A nanobody against a surface-adhesin E-like protein from Nitrospira, trial by trial

The target is the surface-adhesin protein E-like domain-containing protein from Nitrospira, and the binder is a nanobody.

Target sequence: MQPLLMLMVLSYGMMAACTGGETPSGSPPSVAAEWTKIGETETYVYYADHGSIRKTDETVTMTDLFDYRTNQTEGGIPALSKITLREYDCQNRKSQPVKTTWFPDHMGSGAAGRTTGATGQLTTSASGTATAALMTIACGR
Starting nanobody sequence: QVQLVESGGGLVQAGGSLRLSCAASGFTVRSRVMYWYRQAPGKEREWVAAIFVKGGRAEYADSVKGRFTISRDNAKNTVYLQMNSLKPEDTAVYYCYVLLKKQYWGQGTQVTVSA

Modelled complex:
């Protein structure tokens, strides 16, 4: 049973039979990120995309990825990873997420799930947190 | 002194279009991440769109993606939000925002979408 897929085809288990399916594109933009591991906790591993670093006159933006060891239930939907584009105020050492997207599979894989955006509230990250380490990477110590 | 002044709000029927403008002074929009936010009555302020420095890359909240387009005109030092296929749920005060040495908000422009 599949509301939409599909009414399409497959049903069944066969999955295969279905009448030809086109795989939808849920992928990120055309340029794939290159993830560099920055650190880990008992709950997740976190990465930076150095190629995503962009400087403005006063701030830096950088994309990061959190890869969870077990499913997180965000908004009632399971997710194993999230990708955040974050803007950093390097002088005041504050930041906010611009956009966070949750994904059902590890490493930002699968069809993009729920997204959230900045509230306009800057936060300071405590020393020793993943975001503090990511700020060091984005701002360049 | 930094200032953001929004304009272009108004009353429009569902399915209609509006273009909001954010005229900036005291800094150059070309080299900053510029944002639109909105706040409906009784709700928390929510992010709508952002436009980035390189290549004019833009990001949108899921609720507006495909209907709204953020852009900027560097010669006029102005950021725009083109809003198409408006729905009653888009009714809100729309704010322009930038992060420089501190946060700056415009005073907002009201958009009302009638059924």
């Amino acid at each position: 049973m599949q509301p939409l897929l599909m009414l399409m085809v497959l049903s069944y288990g066969m999955m295969a039979a279905c009448t030809g399916g086109e795989t939808p594109s849920g992928s990120p933009p055309s340029v794939a990120a290159e993830w560099t591991k920055i650190g880990e906790t008992e709950t997740y591993v976190y990465y930076a995309d150095h190629g995503s670093i962009r400087k403005t006159d006063e701030t830096v933006t950088m994309t990061d990825l959190f890869d969870y060891r077990t499913n997180q239930t965000e908004g009632g939907i399971p997710a194993l990873s999230k990708i955040t584009l974050r803007e950093y105020d390097c002088q005041n050492r504050k930041s906010q997420p611009v956009k966070t997207t949750w994904f059902p599979d590890h490493m930002g894989s699968g069809a993009a799930g729920r997204t959230t955006g900045a509230t306009g509230q800057l936060t300071t990250s405590a020393s020793g947190t993943a975001t503090a380490a990511l700020m060091t990477i984005a701002c360049g110590r | 002194q930094v200032q953001l002044v929004e304009s272009g709000g108004g009353l429009v029927q569902a399915g209609g279009s509006l273009r909001l403008s954010c005229a900036a002074s005291g800094f150059t929009v070309r080299s900053r991440v510029m944002y639109w936010y909105r706040q409906a009555p009784g709700k928390e302020r929510e992010w709508v769109a952002a436009i980035f420095v390189k290549g004019g890359r833009a990001e949108y909240a899921d609720s507006v993606k495909g209907r709204f387009t953020i852009s900027r005109d560097n010669a006029k030092n102005t950021v725009y939000l083109q809003m198409n296929s408006l729905k009653p749920e888009d009714t809100a005060v729309y704010y322009c925002y930038v992060l420089l040495k501190k946060q700056y908000w415009g005073q907002g422009t009201q958009v009302t979408v009638s059924a």

The structures and binding outcomes here all come from computation, estimated from predicted interfaces, and none has been measured. Residues are numbered sequentially along each chain as shown, not by an antibody numbering scheme.

Trial 1 makes the edit Q103E, near the end of CDR3. When it is introduced into the baseline, here the starting design, predicted binding to the target is drastically weakened. In the baseline, the binder's Q103 rests against L122 of the target. With E103, the model no longer settles on a binding pose it can trust, so there are no new contacts to read. The two side chains are nearly the same size, so the added negative charge is the likely suspect, although the contacts do not show how it does harm. The baseline stays as it was.

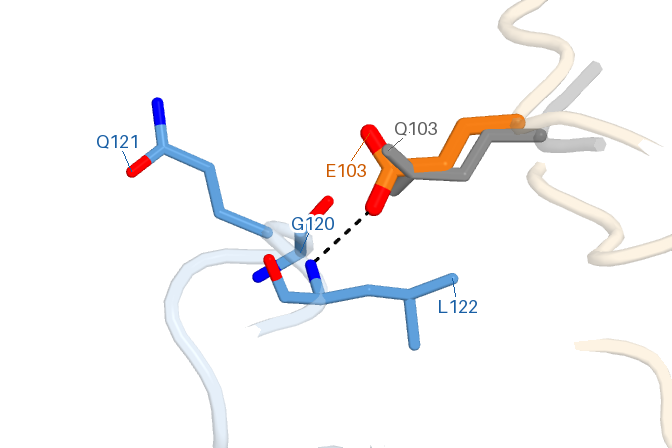
Close-up of Q103E, with the old side chain in gray, the new one in orange and target residues G120, Q121 and L122 in blue. Only one of the repeated predictions is pictured each time, with dashes for its possible hydrogen bonds; some don't hold up in repeat predictions, and the text doesn't count them.

Trial 2 moves to CDR1 with Y35L. The predicted grip of this variant on the target loosens severely. The binder's Y35 hydrogen-bonds to the target's E87 and also lies against E87 and V98. Leucine can still offer a greasy surface, but it has no hydroxyl and no ring, and the model finds no dependable pose for it. A likely reason is that leucine cannot replace the hydrogen bond to E87. The edit is dropped.

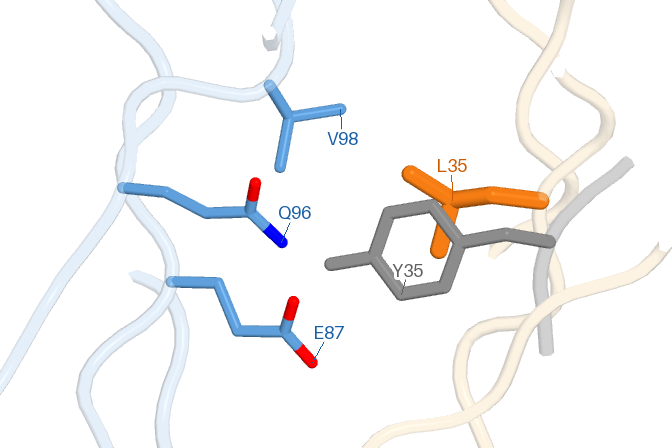
Close-up of Y35L beside target residues E87, Q96 and V98.

Trial 3 tests V53I in CDR2. Predicted binding after the edit is on par with that of the baseline. V53 touches the target's T56, and I53 keeps that contact while reaching R54 as well. Isoleucine is only slightly larger than valine and just as nonpolar, so the extra contact probably adds little. V53 stays in the baseline.

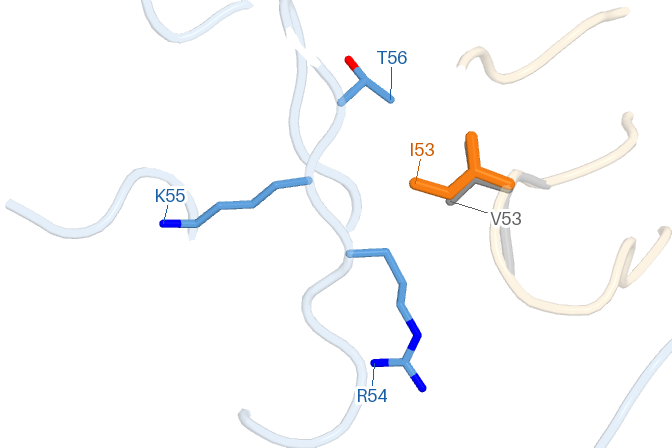
Close-up of V53I near target residues R54, K55 and T56, with the old binder laid onto the new pose.

Trial 4 stays in CDR2 with F52L. Scored against the target, the variant shows a predicted gain in affinity. On paper it gives something up: F52 packs against T61, L85 and V98 of the target, while L52 keeps only L85. Elsewhere, the binder's L100 also loses its contact with E58. The contact list therefore does not explain the gain. One possibility is that the smaller leucine sits beside L85 with less crowding than the phenylalanine ring. F52L is carried forward, and the baseline now has L52.

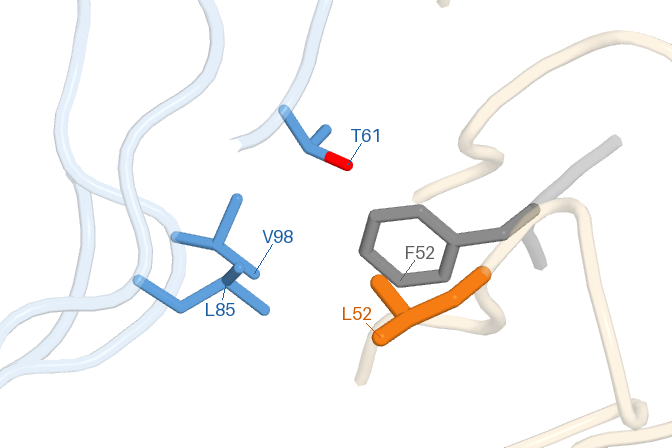
Close-up of F52L with target residues T61, L85 and V98.

Trial 5 combines R32L in CDR1 with L52W in CDR2. Predicted affinity for the target worsens by a large margin. In the baseline, the binder's R32 forms a salt bridge with E58, and L52 sits against L85. With both replaced, no reliable pose remains. Tryptophan is far bulkier than leucine and may not fit beside L85, but the arginine's charge is lost at the same time, so this trial cannot say which edit does the damage. Neither is kept.

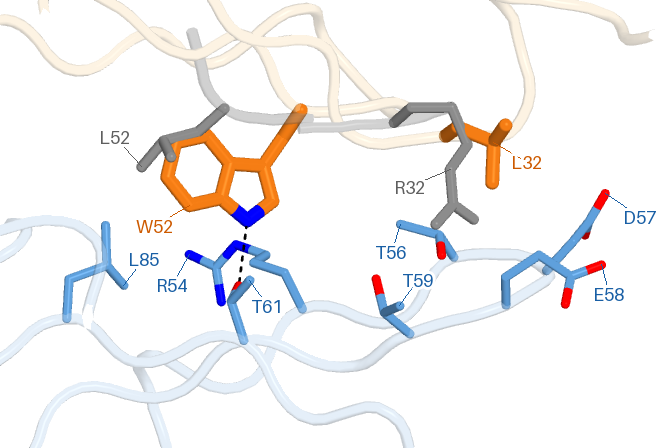
Close-up of R32L and L52W, with target residues R54, T56, D57, E58, T59, T61 and L85.

Trial 6 makes the edit L100Y in CDR3. Its predicted effect on binding is neutral. The binder's L100 only grazes E58, T59 and D89, and Y100 holds no steady contact with the target at all. The rest of the interface rearranges a little. The backbone of S31 gains a hydrogen bond to T56, and the side chain of Y37 gains one to the backbone of A118. In return, D62 loses its hydrogen bond to T115, L99 its packing on T59, and K101 its backbone hydrogen bond to N92. A side chain that contributes so little can probably be exchanged at little cost. The baseline keeps L100.

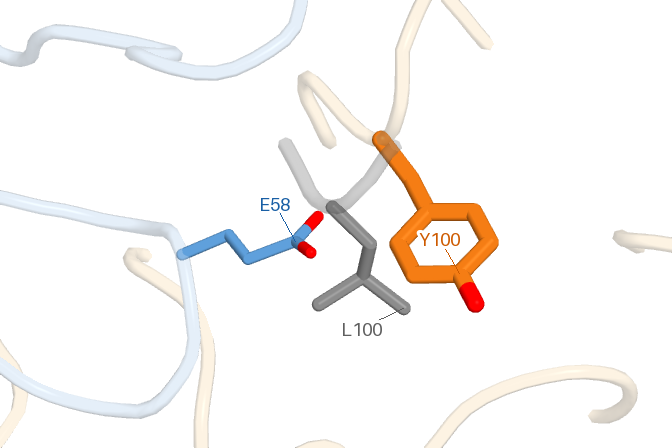
Close-up of L100Y near target residue E58.

Trial 7 makes the edit K101N, also in CDR3. When it enters the baseline, predicted binding to the target is weakened. K101 contributes a hydrogen bond from its backbone to the target's N92. N101 has lost that bond and merely skims N92 and K94. The whole pose shifts: Y37 gains a side-chain hydrogen bond to the backbone of A118 but slips off T119, and L99 comes away from T59. The shift as a whole is the likelier cause, since Trial 6 loses the same backbone bond without a predicted penalty. K101 stays.

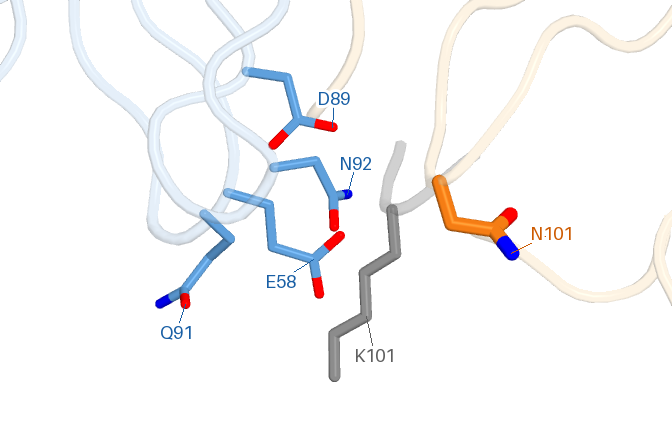
Close-up of K101N with target residues E58, D89, Q91 and N92.

Trial 8 pairs R32L in CDR1 with Y97I in CDR3. The predicted grip on the target loosens severely. Before the change, the binder's R32 forms its salt bridge with E58, while Y97 packs against Q96 and hydrogen-bonds to it. Afterwards the model has no pose worth trusting. Isoleucine cannot make the hydrogen bond to Q96, which may be part of the problem, but the two edits come together and the blame cannot be divided. Both are dropped.

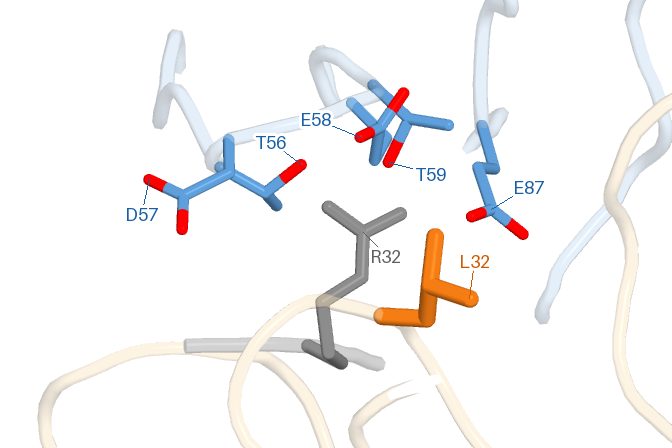
Close-up of R32L around target residues T56, D57, E58, T59 and E87.

Trial 9 returns to CDR1 with Y35F. Predicted binding after this edit is far worse than that of the baseline. Phenylalanine keeps the aromatic ring and removes only the hydroxyl. In the baseline, Y35 hydrogen-bonds to both E87 and Q96 of the target and packs against V98. F35 can still offer a ring to V98 but cannot make those hydrogen bonds, and the modelled pose is no longer dependable. This is the cleanest sign so far that the hydroxyl matters here. Y35 stays.

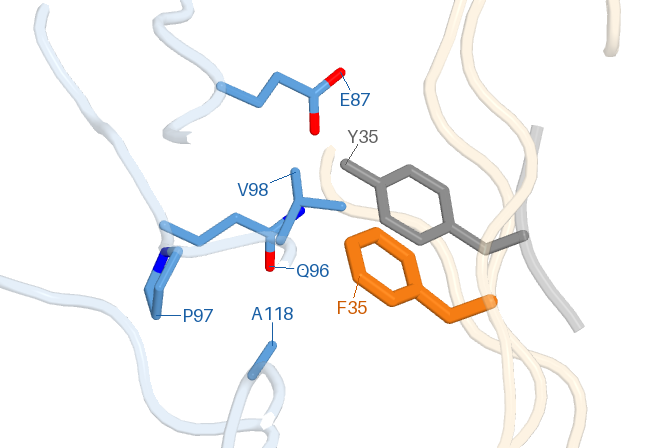
Close-up of Y35F with target residues E87, Q96, P97, V98 and A118.

Trial 10 tries Y35I at the same position. Scored against the target, the variant shows a large predicted loss in affinity. Isoleucine is nonpolar and has neither ring nor hydroxyl, so it can replace neither the hydrogen bonds to E87 and Q96 nor the aromatic surface against V98. Again no trustworthy pose emerges, which fits the idea that this spot needs a polar group. The baseline is unchanged.

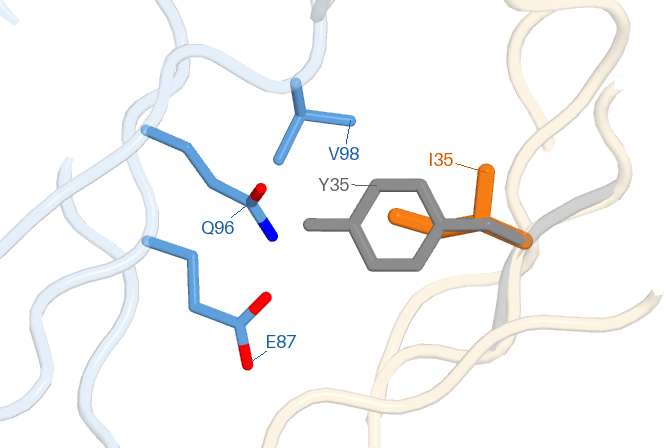
Close-up of Y35I beside target residues E87, Q96 and V98, with the variant laid onto the earlier design's pose.

Trial 11 combines R32V in CDR1 with K101Q in CDR3. Predicted affinity for the target is maintained. V32 gives up the salt bridge with E58 and only brushes T56 and D57, while Q101 keeps the backbone hydrogen bond to N92. Nearby, S31 now packs against D57 and forms a backbone-to-backbone hydrogen bond with it, and L100 packs on E58. Those new contacts may make up for the lost salt bridge. The baseline keeps R32 and K101.

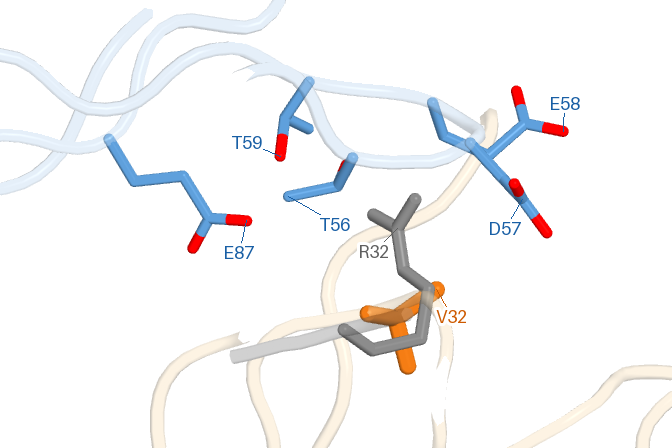
Close-up of R32V near target residues T56, D57, E58, T59 and E87.

Trial 12 makes the edit L99Y in CDR3. Its predicted effect on binding is positive. L99 packs against T59, E87, Q96 and L122 of the target. Y99 keeps T59 and L122, lets go of E87 and Q96, and adds both packing and a hydrogen bond to D89. Around it, Y35 and W47 now reach A118, and the side chain of Y97 hydrogen-bonds to the backbone of G120 while losing its packing on Q96. Q103 loses its hydrogen bond to the backbone of G120 and its packing on L122. The likely benefit is that tyrosine keeps a broad surface on the target while giving the charged D89 a polar partner. L99Y is carried forward.

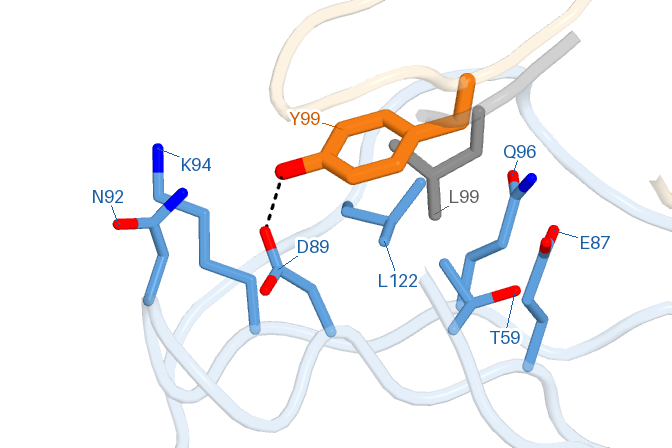
Close-up of L99Y with target residues T59, E87, D89, N92, K94, Q96 and L122.

Trial 13 makes the edit S31T in CDR1. When it is introduced into the baseline, predicted binding is left essentially unchanged. S31 hydrogen-bonds to the target's D57, and T31 does the same. Both side chains are small and carry a hydroxyl, so an even result is unsurprising. S31 remains.

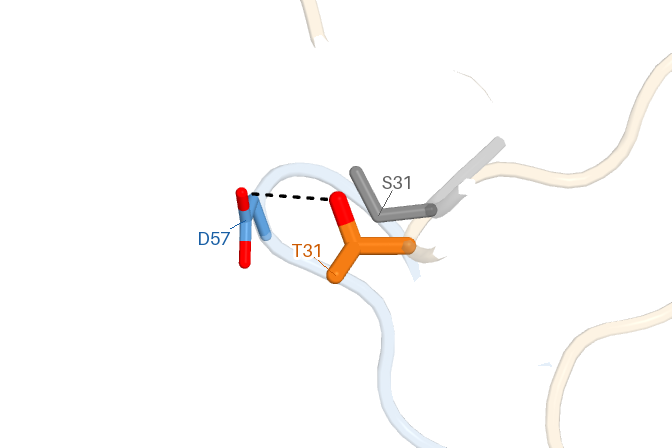
Close-up of S31T beside target residue D57.

Trial 14 combines S31R in CDR1 with Q103E in CDR3. The predicted grip on the target tightens. R31 replaces the serine's hydrogen bond with a salt bridge to D57 and packs against it too. Q103 only skims G120 and Q121, whereas E103 packs on Q121 and its side chain hydrogen-bonds to the backbone of L122. Arginine's positive charge suits the acidic D57, which is a plausible source of the gain, but the trial does not separate the two edits. Q103E alone failed badly in Trial 1, in a binder that still had F52, L99 and S31, and the contacts do not explain the reversal. Both edits are carried forward.

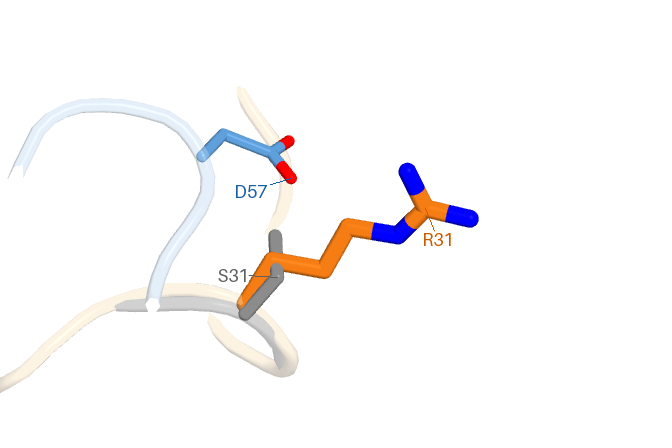
Close-up of S31R beside target residue D57.

Trial 15 combines V53P in CDR2 with Y99L in CDR3. Predicted binding is far worse than that of the baseline. P53 still touches T56, but L99 contacts only Q96 and L122, without the packing on T59 and D89 or the hydrogen bond to D89. The pose shifts as well: R32 trades its contacts with D57 for a salt bridge with D89 and packing on T59, R31 packs on E58, and Y35 leaves A118. Losing a polar partner for D89 may contribute, though proline's rigidity could also matter, and the pair cannot be untangled. Neither edit is kept.

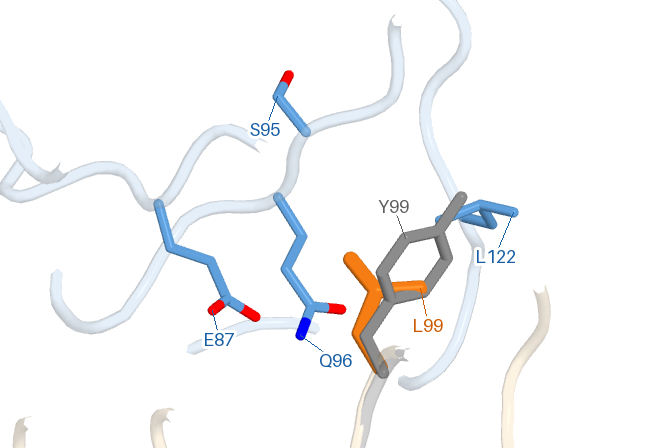
Close-up of Y99L with target residues E87, S95, Q96 and L122, with the old binder laid onto the new pose.

The overall best is therefore the baseline set in Trial 14, which carries S31R, F52L, L99Y and Q103E. It is predicted to bind far better than the starting design.

Final nanobody sequence: QVQLVESGGGLVQAGGSLRLSCAASGFTVRRRVMYWYRQAPGKEREWVAAILVKGGRAEYADSVKGRFTISRDNAKNTVYLQMNSLKPEDTAVYYCYVYLKKEYWGQGTQVTVSA

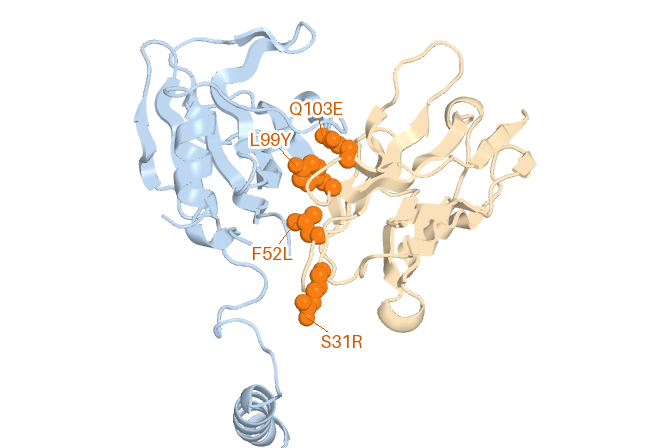
The whole final complex, with the target in pale blue, the binder in pale orange and the side chains that differ from the start shown as orange spheres.

What does this target want from a binder? The predictions most clearly favor a tyrosine at position 35, next to E87, Q96 and V98. Leucine, isoleucine and even phenylalanine all fail there, so a ring without its hydroxyl is not enough. Position 99 favors tyrosine over leucine, as it can pack on T59 and L122 while hydrogen-bonding to D89. Position 52 favors a medium-sized nonpolar side chain against L85: leucine beats phenylalanine, and tryptophan fails, though only alongside R32L.

The acidic D57 and E58 suit positive charge. Arginine at 31 is part of a winning pair, while serine and threonine perform alike. Arginine at 32 makes salt bridges but is not strictly required, since valine holds even alongside K101Q; leucine appears only in failing pairs. Tyrosine at 97 looks worth keeping for its hydrogen bonds, though its one replacement was also tested in a pair.

Other positions are more forgiving or less certain. Position 53 accepts valine or isoleucine, position 100 tolerates leucine or tyrosine, and position 101 is better with lysine than asparagine. Glutamate at 103 depends on its surroundings, so it is best judged together with its neighbors. The binder's E59 forms a salt bridge with K99 and looks sensible to keep, though no trial tests it. Overall, the predictions advise against stripping hydroxyls from the tyrosines facing E87 and D89, and against assuming that more contacts always mean a better binder.